# Designing a minibinder against a lipocalin-like protein from Hymenobacter

The target is a lipocalin-like domain-containing protein from Hymenobacter.

Target sequence: MKYLYTTSLLSAALLLTSCGKDSPQPEPQLQGRWHAVSNTAYNFSASGQLISQEETPDNSYYLVITPDSMHYRDIRDGNSWGSNAYTRQGQEISYGRARATIIELTDHTLSLRFQDTGRTPGMPYQEVEDHYSR

Starting binder: MSELLEKLYNLLRKVRLRFASIESVEPNEEENSVKVIVNGKTVIIHVDEEDDEHVLVEADGVEVLIRFSPSDIPRFLKSV

Modelled complex:
Amino acid sequence: MKYLYTTSLLSAALLLTSCGKDSPQPEPQLQGRWHAVSNTAYNFSASGQLISQEETPDNSYYLVITPDSMHYRDIRDGNSWGSNAYTRQGQEISYGRARATIIELTDHTLSLRFQDTGRTPGMPYQEVEDHYSR
Amino acid sequence: MSELLEKLYNLLRKVRLRFASIESVEPNEEENSVKVIVNGKTVIIHVDEEDDEHVLVEADGVEVLIRFSPSDIPRFLKSV
């Protein structure tokens, strides 16, 4: 065994340590100013099968997300449509009755998929995915 | 449901999913309107098949004509 030549094994261990495990990767921040681009409505059967979907352009507002609140603001003049305190657990966001999943979050893109929390069990339902950019 | 009422209802359903203050969205085909409950207050939004650019909003005994738009309707509902 060439353990005195384990410079390759030691180099491999150093590379593994340097490349992956010891370097915390900054994750994209949810906080910030996000401009609405479009939304996708997903229509489901009662059994959860996707029946149809439709994407609608909508750039009428922007979000300002702070550590504990989301603010909807009119794109024309920045006038507030109100704010909601939210909590985040992993990719799940909750505020009041609203429940959303972070589907995509990069430095420039955010997509939030809202559940239909008022659905009647056993009936068709809808989810809406809002698409943002910054 | 009429075409304009369906458009209004579909817009309001999306807004309800986003806004915690909106408790319910209920269409009324006979009155060509949608009833929205916002923080316990009743707001009734009427469409007019002869005017697809506006809705008539009834809240607190006052009627207001606003644009039929994805910005003006949510903005009004938040001001209630």
């Amino acid at each position: 065994m060439k353990y005195l030549y384990t410079t390759s094994l030691l180099s491999a261990a150093l590379l593994l340590t340097s490349c992956g495990k010891d370097s915390p990767q900054p994750e994209p921040q949810l906080q910030g100013r996000w401009h609405a681009v479009s939304n996708t409505a997903y229509n489901f059967s009662a059994s959860g099968q996707l029946i149809s979907q439709e994407e609608t352009p909508d750039n009428s507002y922007y979000l300002v997300i702070t550590p504990d609140s989301m603010h909807y603001r009119d794109i024309r003049d920045g006038n507030s449509w109100g704010s909601n305190a939210y909590t985040r657990q992993g990719q799940e966001i909750s505020y009041g009755r609203a429940r959303a999943t972070i589907i995509e979050l990069t430095d420039h893109t955010l997509s939030l998929r809202f559940q239909d929390t008022g659905r009647t069990p056993g009936m068709p339902y809808q989810e809406v995915e809002d698409h943002y950019s910054r | 449901m009429s075409e304009l009422l369906e458009k209004l209802y579909n817009l309001l359903r999306k807004v309800r999913l986003r806004f915690a203050s909106i408790e319910s969205v209920e269409p009324n085909e006979e009155e060509n309107s949608v009833k929205v409950i916002v923080n316990g207050k009743t707001v009734i939004i009427h469409v007019d098949e002869e005017d697809d650019e506006h809705v008539l909003v009834e809240a607190d005994g006052v009627e207001v004509l606003i644009r039929f738009s994805p910005s003006d309707i949510p903005r009004f509902l938040k001001s209630v």

Every structure and change in binding described here is a computed prediction, not an experimental observation.

## Mutant 1

With the starting binder as the reference, what happens with aspartate in place of Lys14 (first helix) and arginine in place of Glu23 (first strand)?

Result: The mutant comes out far behind in the prediction, with no reliable bound arrangement. Lys14 hydrogen-bonds to the target's Asn39 and rests against Val128, while Glu23 only grazes Arg97. Aspartate may be too short, or the new arginine may repel Arg97; the pair cannot separate these possibilities.

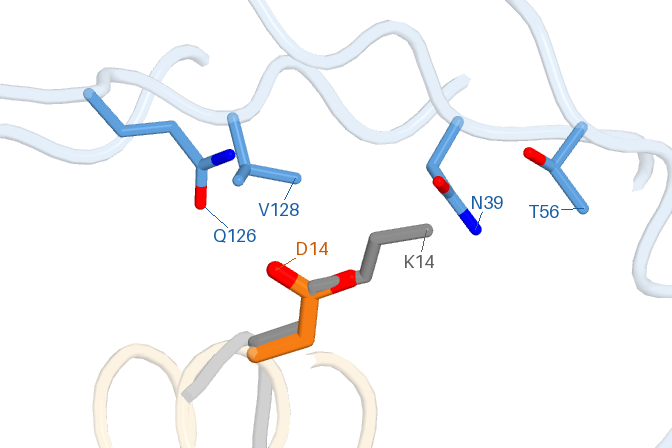
Aspartate in place of Lys14, overlaid on the reference pose, with the old side chain gray, the new one orange and target residues Asn39, Thr56, Gln126 and Val128 blue. Only one of the repeated predictions is pictured each time, with dashes for its possible hydrogen bonds; the text counts only contacts that most of the models share.

## Mutant 2

What does leucine in place of Val15, in the binder's first helix, do?

Result: It is predicted to bind much more tightly and becomes the reference. Neither side chain touches the target consistently, though the binder's Phe19 gains contact with the target's Gly82. Leucine suits helices better than valine and may steady this segment, but the contacts alone do not explain so large a gain.

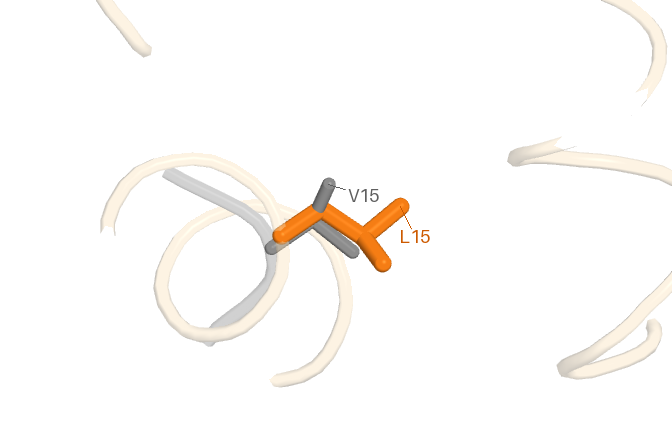
Leucine in place of Val15, with no target residue near enough to draw.

## Mutant 3

How does the binder fare with glutamate in place of Ala20 and asparagine in place of Pro70, both in loops?

Result: The pair is predicted to be helpful and is carried forward. Position 20 keeps its backbone hydrogen bond to the target's Arg97, loses that to Asn84 and now lies against Gly96. Position 70 touches the target's Asp58 before and after. Neither mutation can be credited alone.

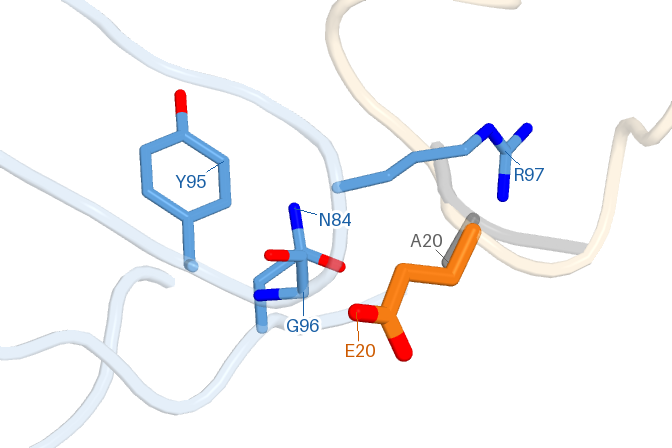
Glutamate in place of Ala20, near target residues Asn84, Tyr95, Gly96 and Arg97.

## Mutant 4

What follows from glutamine in place of Arg18, in the binder's first helix?

Result: Binding is predicted to be much weaker, so the reference stays. Arginine forms a salt bridge with the target's Asp130, lies against Tyr61 and Tyr72, and makes a backbone hydrogen bond to Asn84. Glutamine instead hydrogen-bonds to Tyr72 and Tyr95 and touches Phe114. The binder's Lys14 abandons Asn39 for Asp130. A long, positive side chain seems to matter in this aromatic site with its acidic partner.

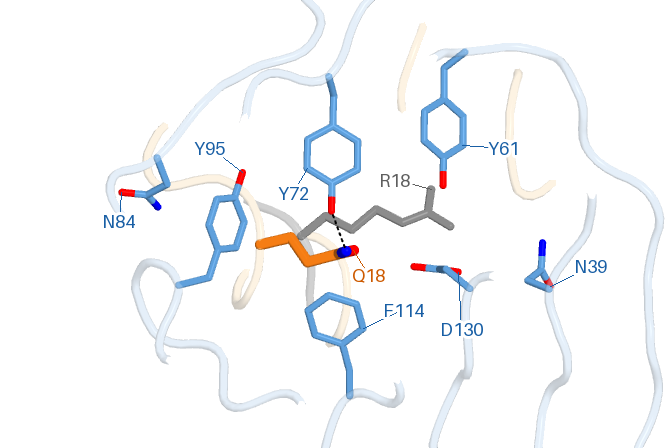
Glutamine in place of Arg18, among target residues including Tyr61, Tyr72, Tyr95 and Asp130.

## Mutant 5

What about tyrosine in place of Leu17 (first helix) with asparagine in place of Arg75 (second helix)?

Result: The combination is predicted to be very harmful and is dropped; no dependable pose emerges. Leu17 sits against the target's Asp116 and Val128, and Arg75 forms salt bridges with Asp74 and Asp77. Asparagine cannot supply that charge, and tyrosine may crowd its site, but either could be responsible.

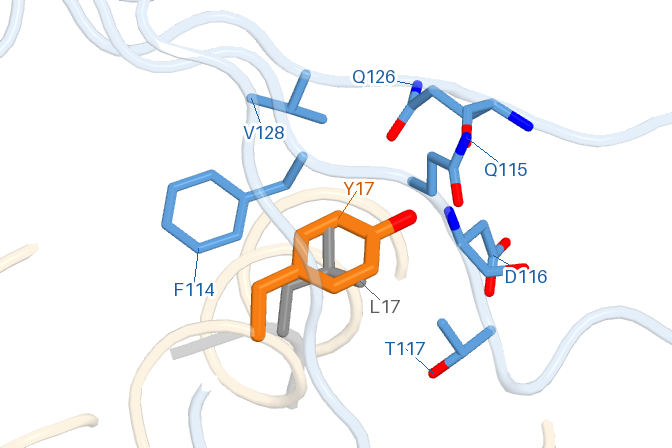
Tyrosine in place of Leu17, overlaid on the reference pose near target residues Phe114, Asp116 and Val128.

## Mutant 6

How do phenylalanine in place of Glu20 and glutamate in place of Ile22 affect the loop after the binder's first helix?

Result: This mutant falls far behind in the prediction, without a settled pose, and is set aside. Both original residues make backbone hydrogen bonds to the target's Arg97. The new side chains may distort the loop, though which one matters is unresolved.

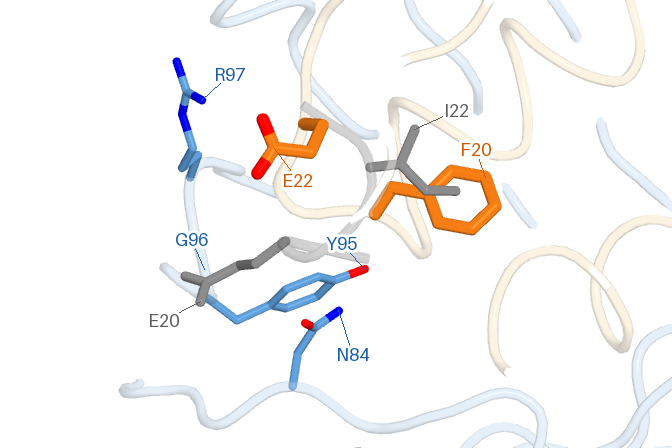
Phenylalanine in place of Glu20 and glutamate in place of Ile22, near target residues Asn84, Tyr95, Gly96 and Arg97.

## Mutant 7

What is the effect of aspartate in place of Pro74, in the binder's second helix?

Result: The mutation is predicted to be severely harmful and is not kept. Proline rests against the target's Trp81, whereas with aspartate no convincing complex is found. A negative charge is probably a poor partner for this nonpolar ring face.

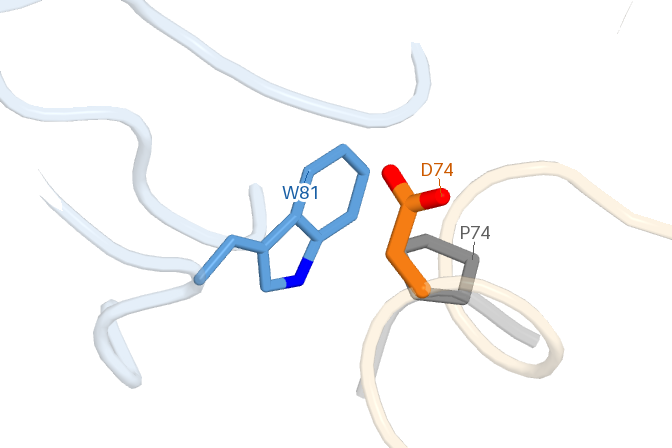
Aspartate in place of Pro74, beside the target's Trp81.

## Mutant 8

Further along that helix, what does valine in place of Lys78 do?

Result: It is predicted to bind more weakly, leaving the reference unchanged. Lysine reaches the target's Trp81 and Gly82, while valine touches only Trp81. Its shorter reach, or its poorer fit to a helix, may account for the loss.

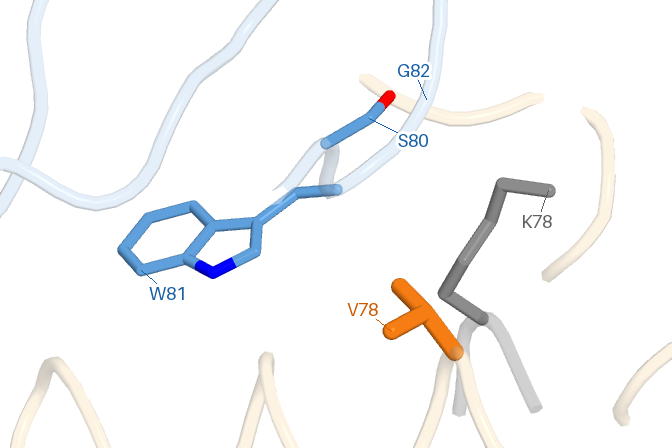
Valine in place of Lys78, near target residues Ser80, Trp81 and Gly82.

## Mutant 9

What happens with leucine in place of the binder's loop residue Phe19?

Result: Leucine comes out ahead in the prediction, making this the new reference. It meets the same target residues as phenylalanine: Tyr72, Trp81 and Gly82. The binder's Glu20 gains a backbone hydrogen bond to Asn84, while Lys78 loses touch with Gly82. A smaller nonpolar side chain may let the loop settle more comfortably.

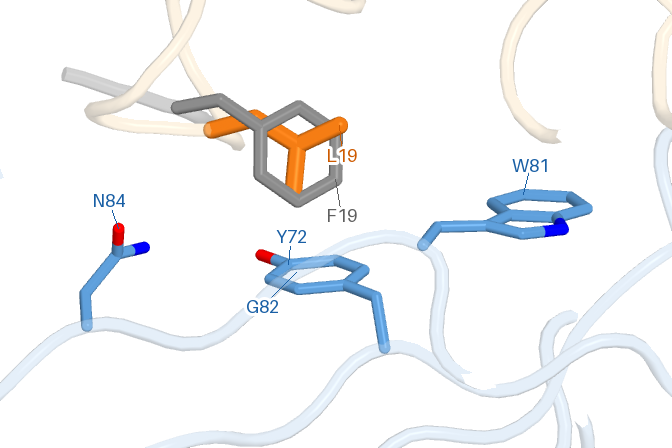
Leucine in place of Phe19, near target residues Tyr72, Trp81, Gly82 and Asn84.

## Mutant 10

And glutamine in place of the binder's new Leu19?

Result: Much weaker binding is predicted, with no trustworthy pose, so leucine stays. Glutamine is similar in size but brings a polar amide to the target's Tyr72 and Trp81. This aromatic patch appears to need a hydrophobic partner.

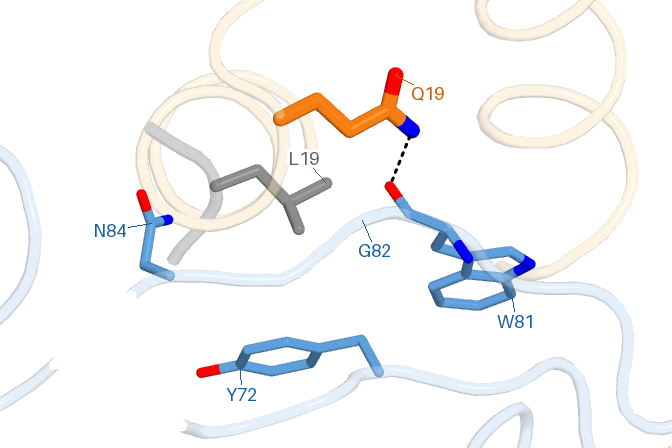
Glutamine in place of Leu19, near target residues Tyr72, Trp81, Gly82 and Asn84.

## Mutant 11

How does the binder respond to tryptophan in place of Leu17 together with methionine in place of Pro74?

Result: The pair comes out behind in the prediction and is not adopted. Tryptophan keeps the target's Phe114 and Asp116 but trades Val128 for Gln115. Methionine still touches Trp81. Despite new hydrogen bonds elsewhere, the binder's Arg16 loses its salt bridge to Asp116 and Ser71 leaves Trp81. Either larger side chain could be shifting the binder.

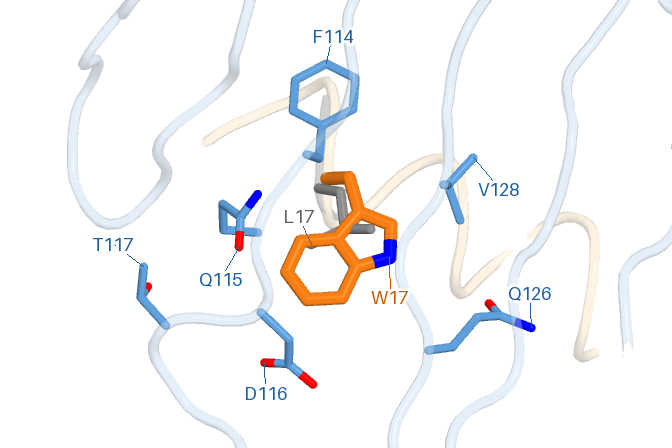
Tryptophan in place of Leu17, near target residues including Phe114, Gln115, Asp116 and Val128.

## Mutant 12

What does leucine in place of Ser71, in the binder's second helix, bring?

Result: It is predicted to be very harmful, and serine is retained. Serine tucks against the target's Trp81, whereas leucine meets Ser60 and Arg76 instead. The binder's Arg75 also loses contact with Asn79. There is probably too little room beside Trp81 for leucine.

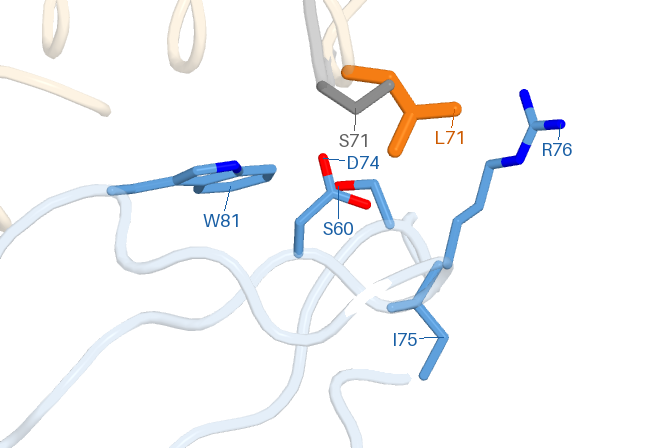
Leucine in place of Ser71, near target residues including Ser60, Arg76 and Trp81.

## Mutant 13

What if the only mutation is leucine in place of the binder's Pro74?

Result: The prediction puts it far behind, so it is discarded. Leucine still touches the target's Trp81, but the binder's Ser71 leaves that ring, Asn70 leaves Asp58 and Leu17 leaves Phe114. Being nonpolar is apparently not enough; the branched side chain may nudge the binder out of position.

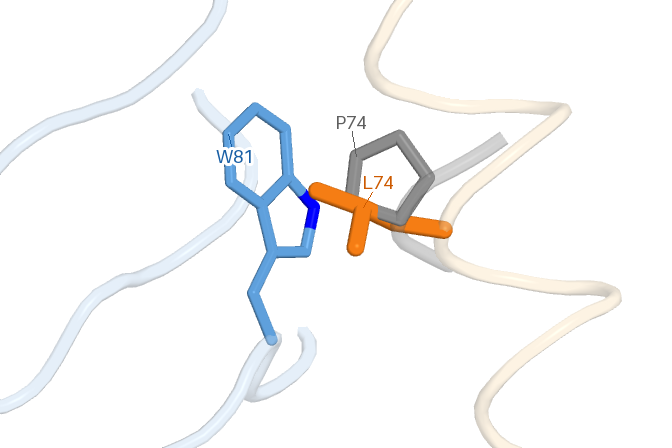
Leucine in place of Pro74, beside the target's Trp81.

## Mutant 14

And alanine in place of the same Pro74?

Result: Alanine is predicted to be harmless, though no improvement, so proline stays. It keeps the contact with the target's Trp81, which the binder's Leu15 now also touches, while Arg16 and Leu17 lose Asp116. Taken together, the mutants at position 74 suggest that a compact, nonpolar side chain matters more than proline's ring.

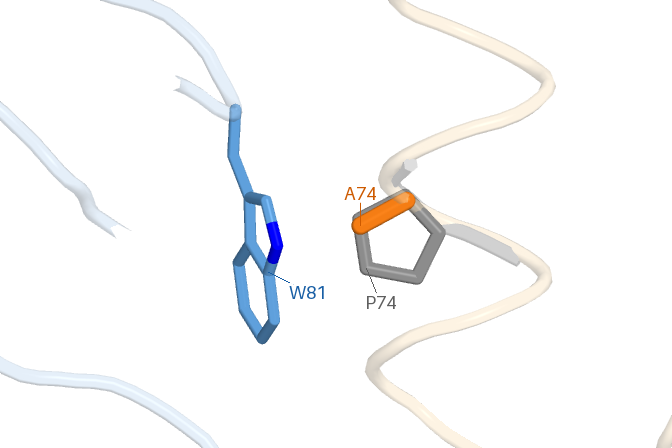
Alanine in place of Pro74, beside the target's Trp81.

## Mutant 15

What comes of lysine in place of Arg13, in the binder's first helix?

Result: Predicted binding is essentially unchanged, and the reference stands. Arginine lies against the target's Gln126, which lysine only brushes. That contact seems to contribute little.

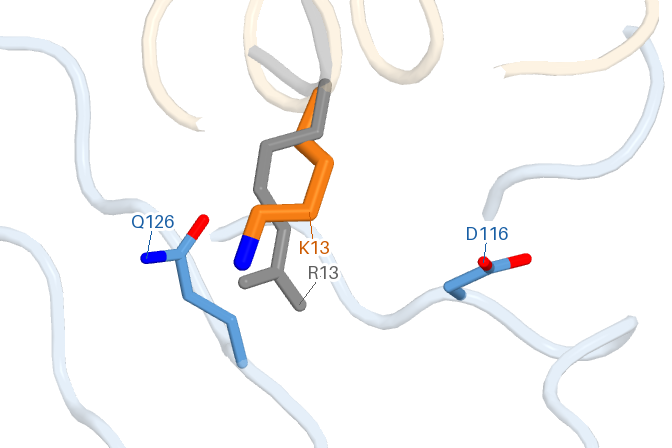
Lysine in place of Arg13, near target residues Asp116 and Gln126.

## Mutant 16

How does leucine in place of the binder's Glu20 perform?

Result: It comes out level in the prediction and is not taken up. Glutamate touches the target's Gly96 and makes a backbone hydrogen bond to Asn84. Leucine spreads across Asn84, Tyr95, Gly96 and Arg97, with its backbone bonding to Arg97 instead. The wider contact brings no evident gain, and negative charge appears dispensable here.

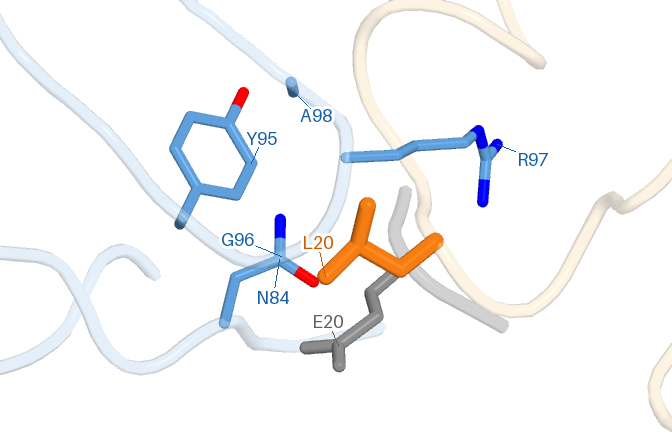
Leucine in place of Glu20, near target residues including Asn84, Tyr95, Gly96 and Arg97.

## Mutant 17

What about aspartate in place of the binder's Glu20?

Result: This too is predicted to be harmless without helping, so glutamate remains. Aspartate keeps the contacts with the target's Asn84 and Gly96 and adds hydrogen bonding and a salt bridge to Arg97. Separating those charges from water may cost as much as pairing them returns.

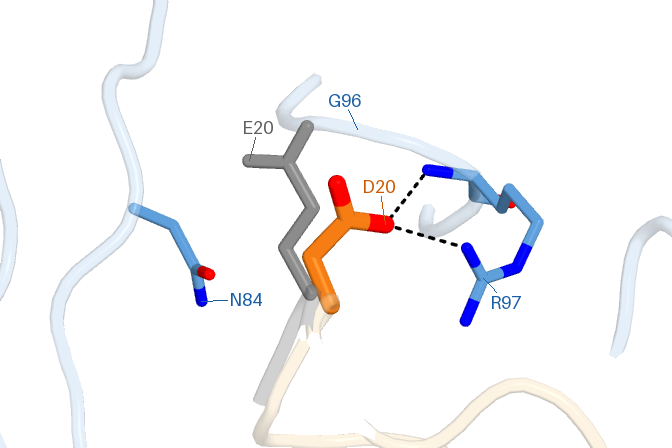
Aspartate in place of Glu20, near target residues Asn84, Gly96 and Arg97.

## Mutant 18

What happens with leucine in place of Arg18 (first helix) and asparagine in place of Asp72 (second helix)?

Result: The mutant is predicted to bind far more weakly, lacks a credible pose and is not kept. It removes the charges that pair the binder's Arg18 with the target's Asp130, and the binder's Asp72 with the target's Arg76. This fits mutant 4, but leaves the importance of Asp72 unresolved.

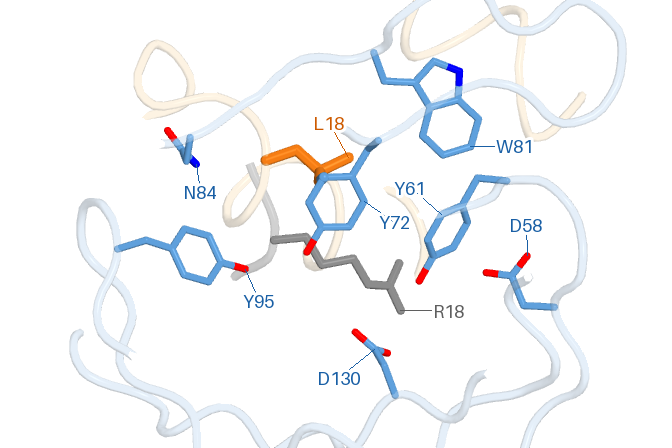
Leucine in place of Arg18, among target residues including Tyr61, Tyr72, Asn84 and Asp130.

## What this target wants from a binder

The best design is mutant 9, which carries Leu15, Leu19, Glu20 and Asn70. It is predicted to bind much more tightly than the starting binder, through a confidently modelled interface.

Final binder: MSELLEKLYNLLRKLRLRLESIESVEPNEEENSVKVIVNGKTVIIHVDEEDDEHVLVEADGVEVLIRFSNSDIPRFLKSV

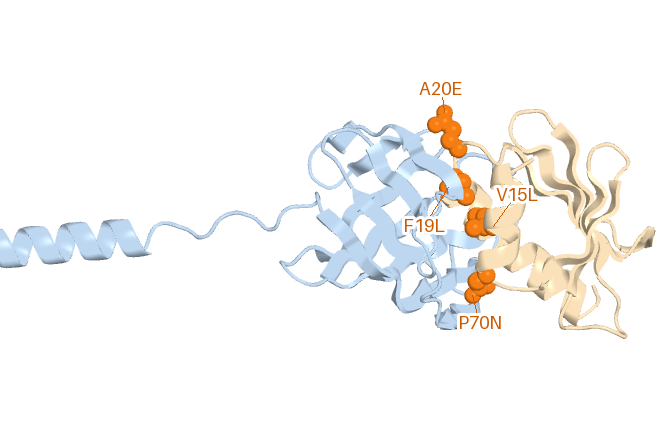
The final complex, with the target pale blue, the binder pale orange and the side chains that differ from the start as orange spheres.

The predictions favor a first helix and loop with arginine at binder position 18, reaching the target's Asp130, and a hydrophobic residue at 19 against Tyr72 and Trp81, preferably leucine. They also favor leucine over valine at 15, probably for an indirect reason. Position 20 accepts glutamate, aspartate or leucine, and position 13 accepts arginine or lysine.

In the second helix, the predictions favor compact residues against the target's Trp81, with serine at 71 and proline or alanine at 74, and the longer lysine at 78. The binder's Lys14, Leu17, Ile22, Asp72 and Arg75 are sensible to keep, although each was changed only in a paired mutant.

The predictions argue against removing the charge at 18, putting a polar side chain at 19 or an acidic one at 74, and crowding Trp81 with leucine at 71 or 74.